# Substitutions in an antibody against a DUF3194 protein

A site where a helix lies beside a strand poses a mixed chemical problem. Its nonpolar groups gain from being covered, while its charged side chains and backbone amides need new partners if they lose contact with water. An antibody Fv faced this problem on a DUF3194 domain-containing protein from a Candidatus Verstraetearchaeota archaeon.

Target sequence: MSLGQETVRQICEEAEKAARKFIFSKVKKRYIRNLIVEVLAEQSEEQGLQFTVSIELDVHPIFRGEIKKLVDEATNVALKVIDNNMKVLKHEEKASQRT

Starting heavy-chain and light-chain sequences: VH: QVQLVQSGAEVKKPGSSVKVSCKASGGKSSSLAIGWVRQAPGQGLEWVGSVNSIFDTTNYARKFQGRVTITADKSSNIAYMELTSLRFEDTAVYYCARFEFRIIVSGSSYFYYYLAVWGQGTTVTVSS VL: QSALTQPPSASGSPGQSVTISCTGTYNDIGYGDAVSWYQQHAGKVPKLMIFEVSKRPSGVPDRFSGSKSGNTASLTVSGLQAEDEADYYCSSSISDNGVGVFGGGTKLTVL

This is the structural model for those sequences.
Amino acid sequence: MSLGQETVRQICEEAEKAARKFIFSKVKKRYIRNLIVEVLAEQSEEQGLQFTVSIELDVHPIFRGEIKKLVDEATNVALKVIDNNMKVLKHEEKASQRT
Amino acid sequence: QVQLVQSGAEVKKPGSSVKVSCKASGGKSSSLAIGWVRQAPGQGLEWVGSVNSIFDTTNYARKFQGRVTITADKSSNIAYMELTSLRFEDTAVYYCARFEFRIIVSGSSYFYYYLAVWGQGTTVTVSS
Amino acid sequence: QSALTQPPSASGSPGQSVTISCTGTYNDIGYGDAVSWYQQHAGKVPKLMIFEVSKRPSGVPDRFSGSKSGNTASLTVSGLQAEDEADYYCSSSISDNGVGVFGGGTKLTVL
């Protein structure tokens, strides 16, 4: 198995799970009316490999004042997972090339 | 706009090898993601393999495993496909194409590869 | 990987709609949206017409559309024109190594 597609899939899965887990740590499930977490990875000629995180969160009205902040924080959790995994990939690639 | 230009036609004997080149130009990205597809006379399209320079990986269709080597030279933006132990049935047009992929994860995972830009093809004729 | 099954030919008169099928397994077609369609005129290189089941690249007319149901993907050409006469190939790219599978091709004739 190559490090390409499967590795990127695993990064996306880890990021999706981390964002979802973060939201569940802040809001009880019974107050969540809708939660969609989507992580997209695209490989294109013009942009190379890019990741996009999209989160839709709808909660009971009593918590509406905090929704934007929660979504922003959960997005950053997912992006941090992506960034950390990409740093590890680049570090391992450079170490391999030096030998 | 990306363009792919392939090396010229080859006439080869059975048992020999052929190496086809595919030069990418006009693109912005330094990454080289090239799939190789062949088409025998009067036949359909068939995957041979691919190279992805982002992850320095190569992959081969099971039918060609052991006989094909696909490489990429990022500094020159040229990908190569070498096929060894040639047989009469390897007579075909060999295309390179730039593949792109998308991965979407939302509960389930979905993988999408497609061949966006094609080279002009290289005819390889295996004849005694 | 297993080949995708397409009818060897299809035909229609100008202005009609023609649908070309592409049947595979759950892993090839039913799971996800990994189907693409390529058009190849005689003596020419293939051209991407549809990706992700139903998306059209820039420059492809909207009379080309794609869909799927279960393990069968479909390419529909509406308002059939003479220049649509070509071979059409479906492909599935769910492979995790950048190597996909093609259907056997369908020769579309415009009557």

Every structure and outcome here came from computation, and no affinity was measured. Residues are numbered sequentially along each chain, without an antibody numbering scheme. Each candidate was built from and compared with the current lead, initially the starting design, whose placement on the target was uncertain.

## Heavy-chain Lys27, Val54, Ile55 and Phe106

The heavy chain received lysine in place of Gly27, valine in place of Ile54, isoleucine in place of Phe55 and phenylalanine in place of Ser106, which was predicted to impair binding. These substitutions spanned all three heavy-chain binding loops (CDRs). Neither design docked reliably, so the comparison was tentative and the starting design remained the lead.

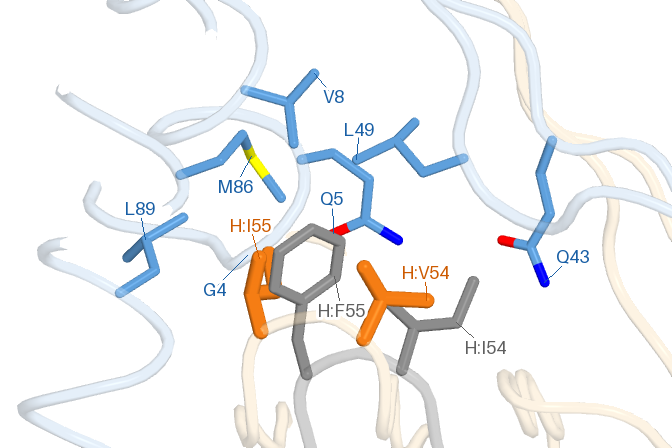
Heavy-chain Val54 and Ile55 near target Gln5, Val8, Gln43 and Leu49, with old side chains gray, new ones orange and target residues blue. The close-ups each come from a single predicted structure, whose polar contacts are dashed; some don't hold up in repeat predictions, and the text doesn't count them.

## Heavy-chain Arg57 and Val101

With heavy-chain arginine in place of Thr57 and valine in place of Phe101, the candidate was expected to be a weaker binder. It added a charge to CDR-H2 and removed an aromatic ring from CDR-H3, but its pose was too uncertain to interpret.

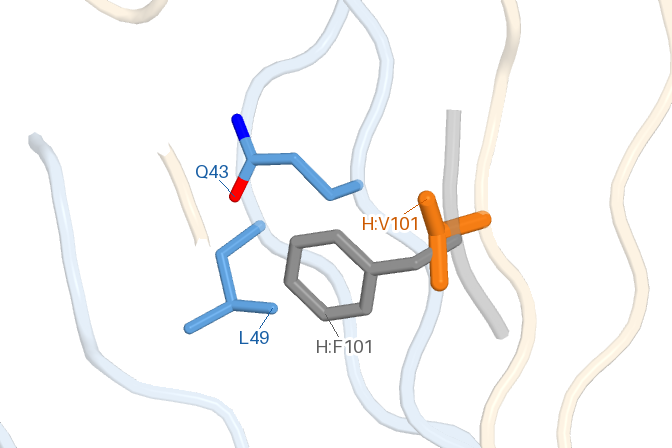
Heavy-chain valine in place of Phe101, with target Gln43 and Leu49.

## Heavy-chain Tyr54, Gly59, Tyr102 and Asn113

Heavy-chain tyrosine in place of both Ile54 and Arg102, glycine in place of Asn59 and asparagine in place of Tyr113 were together predicted to impair binding. Rearranging the aromatic groups of CDR-H2 and CDR-H3 produced no dependable complex.

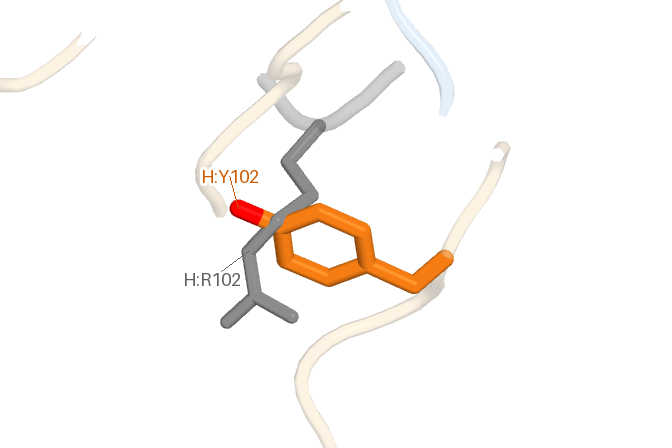
Heavy-chain tyrosine in place of Arg102, the old binder overlaid on the new pose, with no target residue close enough to draw.

## Heavy-chain Asp101

Heavy-chain aspartate in place of Phe101 was expected to make a weaker binder. A small carboxylate is much costlier to bury than a phenyl ring, though no trustworthy contacts were available to support that explanation.

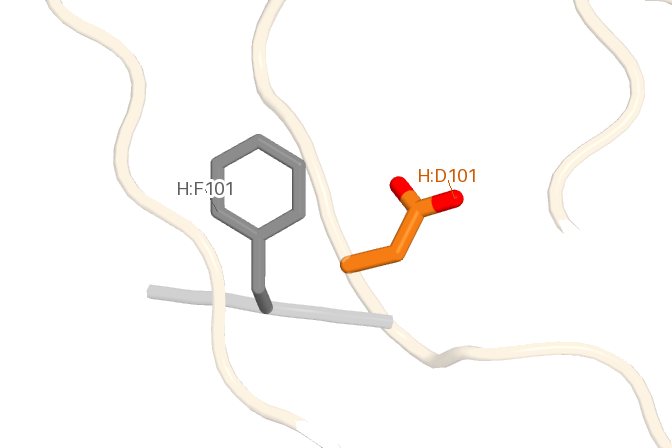
Heavy-chain aspartate in place of Phe101, the old binder overlaid on the new pose, without nearby target residues.

## Heavy-chain Tyr28 and Tyr57

Tyrosine in place of both heavy-chain Lys28 and Thr57 was predicted to impair binding. Tyrosine can both pack and hydrogen-bond, but adding it to CDR-H1 and CDR-H2 left the docking unresolved.

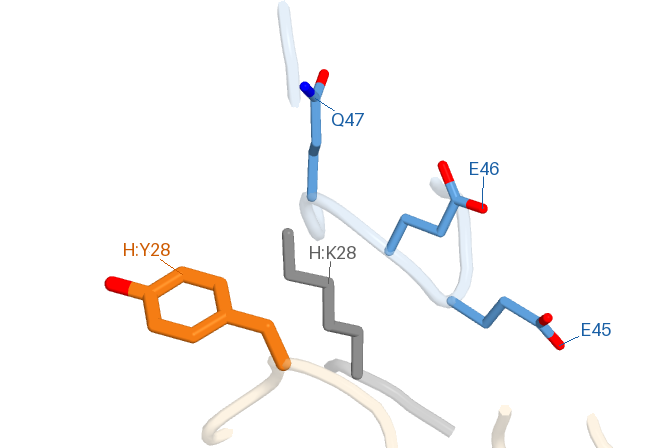
Heavy-chain tyrosine in place of Lys28, with target Glu45, Glu46 and Gln47.

## Heavy-chain Pro59, Tyr102, Tyr104 and Tyr111

Heavy-chain proline in place of Asn59, with tyrosine in place of Arg102, Ile104 and Phe111, was expected to give a weaker binder. The extra tyrosines in CDR-H3 came with no credible pose, leaving the cause unknown and the lead unchanged.

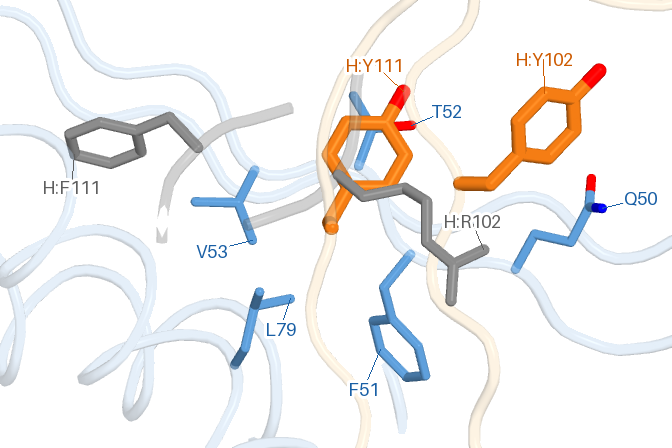
Heavy-chain Tyr102 and Tyr111, the old binder overlaid on the new pose, with target Gln50 through Val53 and Leu79.

## Heavy-chain Leu54

Heavy-chain leucine in place of Ile54 was predicted to improve binding greatly. A well-defined complex appeared, with this CDR-H2 residue resting against target Gln43 and Leu49.

Leucine and isoleucine are equal in size and similarly hydrophobic, so shape was the likely difference. Isoleucine branches next to the backbone and leucine one carbon farther out, which may have suited this surface better. The candidate became the current lead.

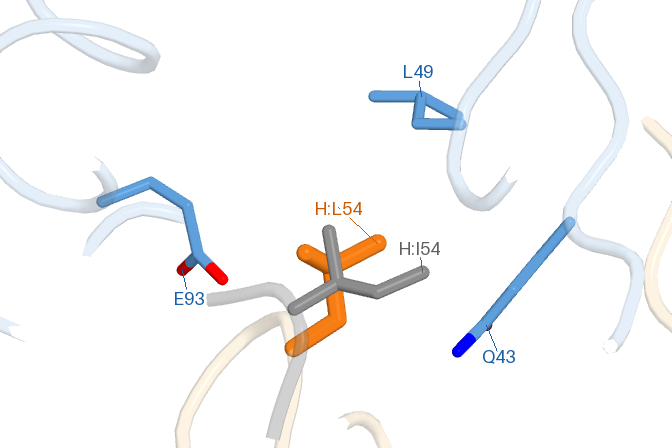
Heavy-chain leucine in place of Ile54, with target Gln43, Leu49 and Glu93.

## Heavy-chain Ile116 and light-chain Gln96

Heavy-chain isoleucine in place of Ala116, paired with light-chain glutamine in place of Asp96, was expected to make a stronger binder. Neither position, in CDR-H3 and CDR-L3 respectively, consistently touched the target before or after, so the contacts did not explain the gain. Both substitutions were carried forward.

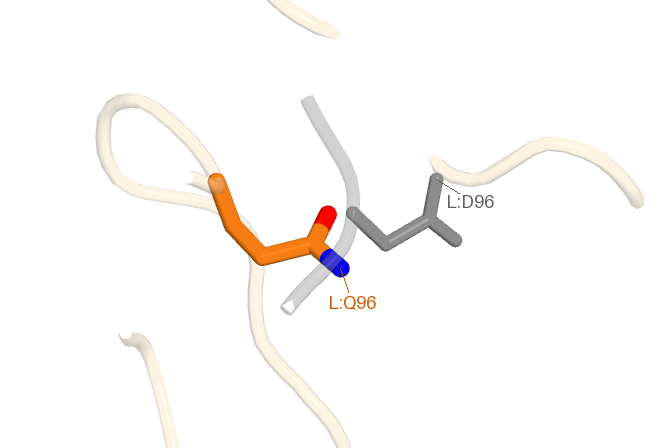
Light-chain glutamine in place of Asp96, the old binder overlaid on the new pose, with no target residue within drawing range.

## Heavy-chain Glu29 and Leu104, light-chain Asp96 and Ile100

The next candidate had heavy-chain glutamate in place of Ser29 and leucine in place of Ile104, plus light-chain aspartate in place of Gln96 and isoleucine in place of Gly100. It was predicted to improve binding and became the current lead.

The restored light-chain Asp96 gained a hydrogen bond from its backbone to target Gln5, while light-chain Ile100, like the glycine, made no lasting contact. Heavy-chain Leu104 lay against target Glu38 and Leu40, as isoleucine had. In CDR-H1, Glu29 gave up the packing and backbone hydrogen bond that serine had made with target Glu45. The set thus gained despite a lost contact, and no single substitution could be credited.

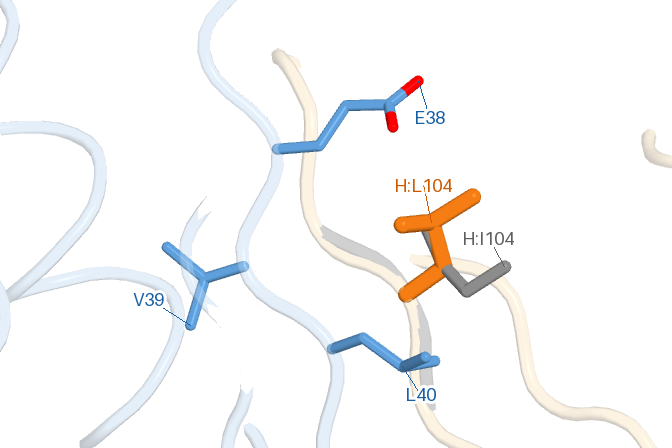
Heavy-chain leucine in place of Ile104, with target Glu38, Val39 and Leu40.

## Heavy-chain Glu32 and Thr104

With heavy-chain glutamate in place of Leu32 and threonine in place of Leu104, the candidate was expected to be a far weaker binder. Its placement became uncertain. Threonine offered less nonpolar surface for target Glu38 and Leu40, but the charge at position 32, where leucine had made no regular target contact, might also have disturbed CDR-H1.

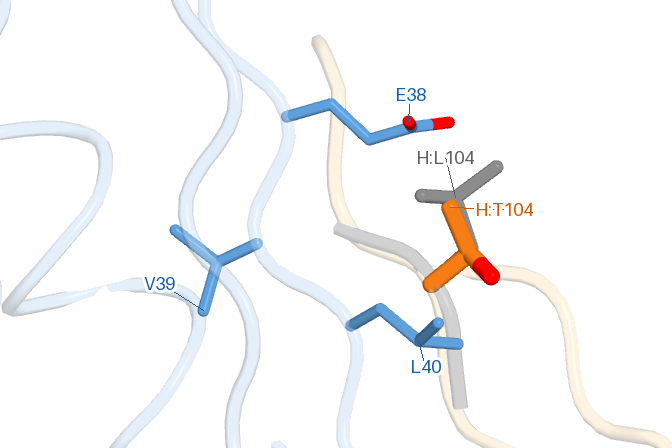
Heavy-chain threonine in place of Leu104, with target Glu38, Val39 and Leu40.

## Heavy-chain Ser33 and Tyr101

Heavy-chain serine in place of Ala33 and tyrosine in place of Phe101 were predicted to impair binding severely. Ser33 hydrogen-bonded to target Gln43, which alanine had only grazed. Tyr101 kept phenylalanine's packing against target Gln5 and Gln43 and its backbone bond to Gln43. However, heavy-chain Leu54 and Phe55 both lost contact with target Leu3. One or both new hydroxyls may have shifted the fit, at a cost the added hydrogen bond did not repay.

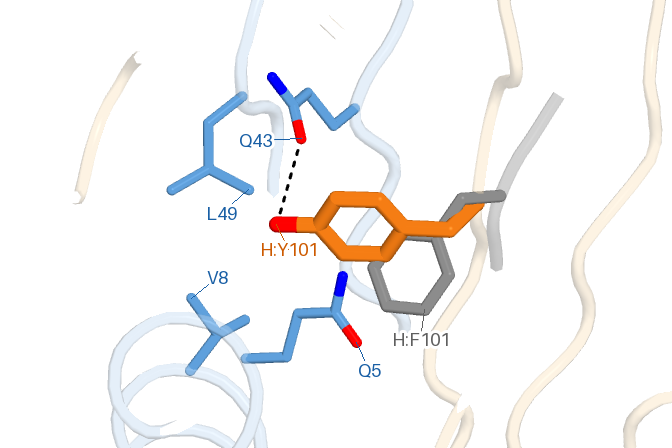
Heavy-chain tyrosine in place of Phe101, with target Gln5, Val8, Gln43 and Leu49.

## Heavy-chain Gly104

Heavy-chain glycine in place of Leu104 was expected to yield a much weaker binder. Leucine had covered target Glu38 and Leu40, whereas glycine only brushed Val39 and Leu40. Heavy-chain Leu54 also lost target Leu3, although heavy-chain Tyr110 gained a hydrogen bond to target Glu38. This lone substitution suggested that position 104 needed a substantial side chain, both to pack on the strand and to restrain the loop.

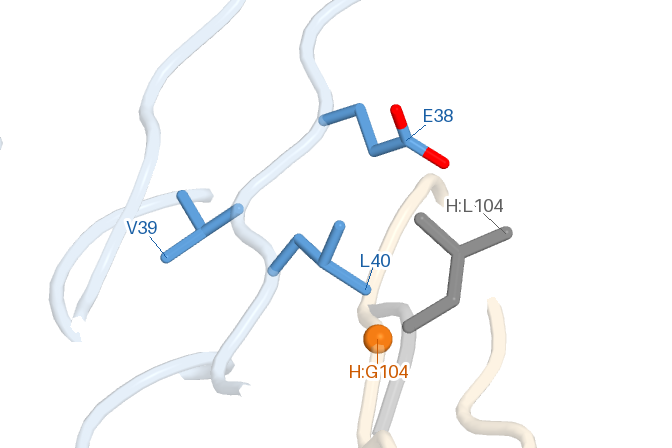
Heavy-chain glycine in place of Leu104, with target Glu38, Val39 and Leu40.

## Heavy-chain Gly109

Heavy-chain glycine in place of Ser109 was predicted to impair binding. Serine had packed against and hydrogen-bonded to Arg9 on the target helix, while glycine made only glancing contact with target Glu13. Heavy-chain Phe111 gained packing on target Gln5, but heavy-chain Leu104 lost target Glu38. The small hydroxyl had probably helped anchor CDR-H3.

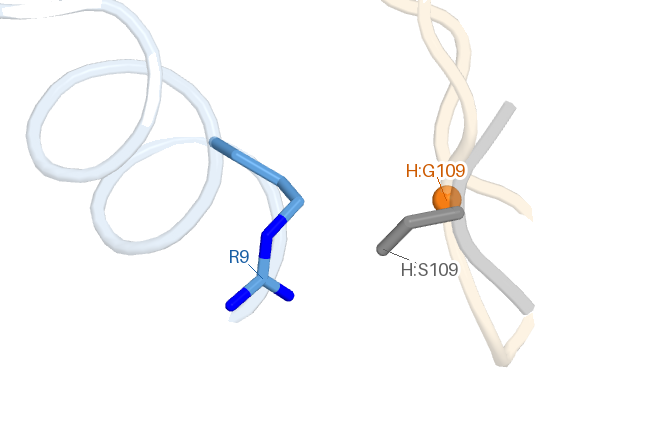
Heavy-chain glycine in place of Ser109, with target Arg9.

## Heavy-chain Gly30, Gly31, Asp101 and Asn107

Heavy-chain glycine in place of both Ser30 and Ser31, aspartate in place of Phe101 and asparagine in place of Gly107 were expected to make a far weaker binder. No reliable pose remained. The two serines had contributed little contact, but Phe101 had packed on target Gln5 and Gln43, and the Gly107 backbone had bonded to target Glu16. Replacing the ring with a charge was a plausible cause, though altered loop flexibility could also have mattered.

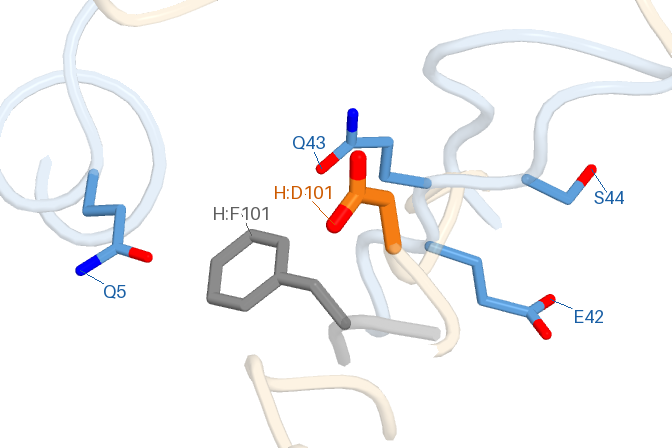
Heavy-chain aspartate in place of Phe101, the variant overlaid on the earlier pose, with target Gln5, Glu42, Gln43 and Ser44.

## Heavy-chain Gln54

A candidate with heavy-chain glutamine in place of Leu54 was expected to be a weaker binder. In the current lead, leucine packed against target Leu3 and Gln43. Glutamine exchanged that packing for a hydrogen bond to Gln43, and heavy-chain Tyr113 gained packing on target Gln5. Well-shaped nonpolar contact appeared more valuable here than a polar bond that had to compete with water.

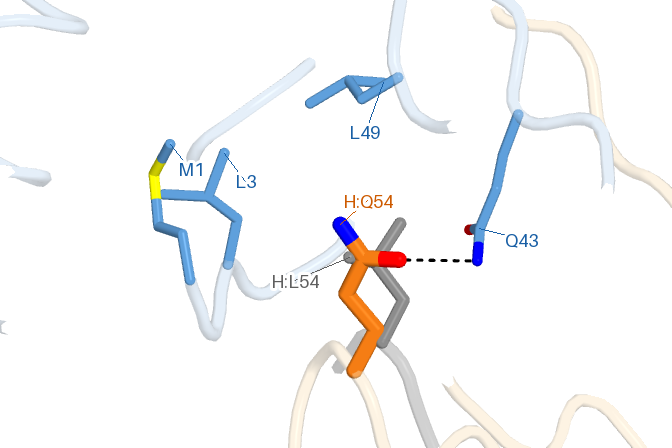
Heavy-chain glutamine in place of Leu54, with target Met1, Leu3, Gln43 and Leu49.

## Heavy-chain Tyr98 and Asp109

Heavy-chain tyrosine in place of Arg98 and aspartate in place of Ser109 were predicted to impair binding sharply. Tyr98 still packed on target Glu45 but removed a positive charge beside it. Asp109 kept the packing on target Arg9 and turned serine's hydrogen bond into a salt bridge. Meanwhile, heavy-chain Leu54 and Phe55 lost target Leu3. The salt bridge was evidently insufficient, although either substitution could have caused the decline.

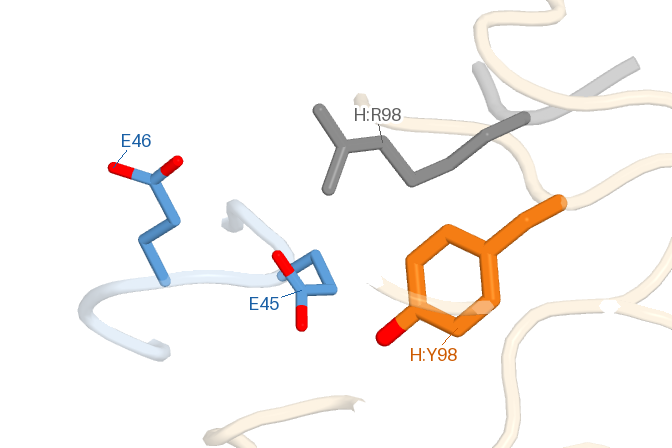
Heavy-chain tyrosine in place of Arg98, with target Glu45 and Glu46.

## Heavy-chain Thr28, Ile54, Pro104 and His110

The heavy chain took threonine in place of Lys28, isoleucine in place of Leu54, proline in place of Leu104 and histidine in place of Tyr110, and was expected to give a much weaker binder. Docking became unreliable. Tyr110 had made no persistent contact, but Lys28 had packed on target Glu46 and shared a backbone bond with Glu45. Both packing leucines were also gone, and proline could have distorted CDR-H3, so several causes were possible.

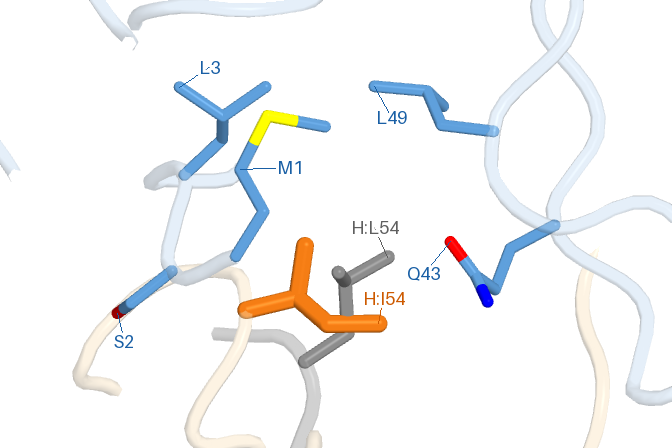
Heavy-chain isoleucine in place of Leu54, with target Leu3, Gln43 and Leu49.

## The resulting design

The best design carried heavy-chain Glu29, Leu54, Leu104 and Ile116 and light-chain Ile100. It had a confidently modelled interface and was expected to be a far stronger binder than the starting design.

Final sequences: VH: QVQLVQSGAEVKKPGSSVKVSCKASGGKESSLAIGWVRQAPGQGLEWVGSVNSLFDTTNYARKFQGRVTITADKSSNIAYMELTSLRFEDTAVYYCARFEFRILVSGSSYFYYYLIVWGQGTTVTVSS VL: QSALTQPPSASGSPGQSVTISCTGTYNDIGYGDAVSWYQQHAGKVPKLMIFEVSKRPSGVPDRFSGSKSGNTASLTVSGLQAEDEADYYCSSSISDNGVIVFGGGTKLTVL

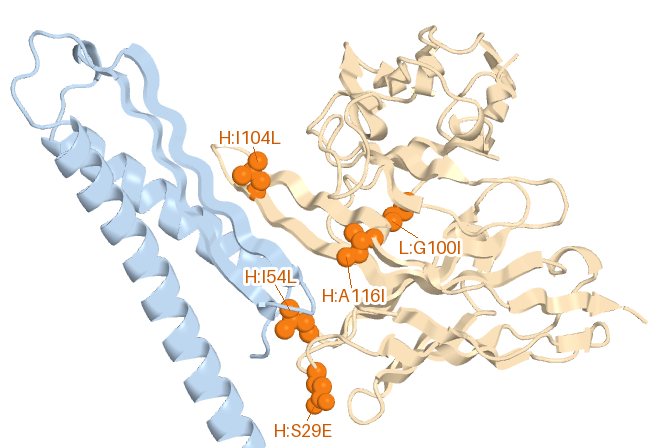
The whole final complex, target pale blue and binder pale orange, with side chains that differ from the start as orange spheres.

## What this target wants from a binder

The predictions favored a CDR-H3 running along the target strand like an added strand of its sheet. Heavy-chain Phe101, Ile103 and Val105 made backbone hydrogen bonds to target Gln43, Ala41 and Val39, respectively, while their nonpolar side chains packed on the helix between Gln5 and Glu16. Between them, heavy-chain Arg102 formed a salt bridge with target Glu42, and Leu104 covered target Glu38 and Leu40.

In heavy-chain CDR-H2, the models favored leucine at position 54, beside Phe55, with both covering target Leu3. Polar partners completed the interface: heavy-chain Asn52 for target Gln43, Ser109 for Arg9 and Tyr113 for Gln5, with heavy-chain Lys28 and Arg98 near the acidic target loop. Many of these residues were never varied alone, so their support came mainly from the modelled structure.

Single substitutions argued against isoleucine or glutamine at heavy-chain position 54, glycine at 104 or 109 and, less certainly, aspartate at 101. Overall, the predictions favored preserving backbone pairing and close nonpolar packing over gaining a hydrogen bond or salt bridge at their expense.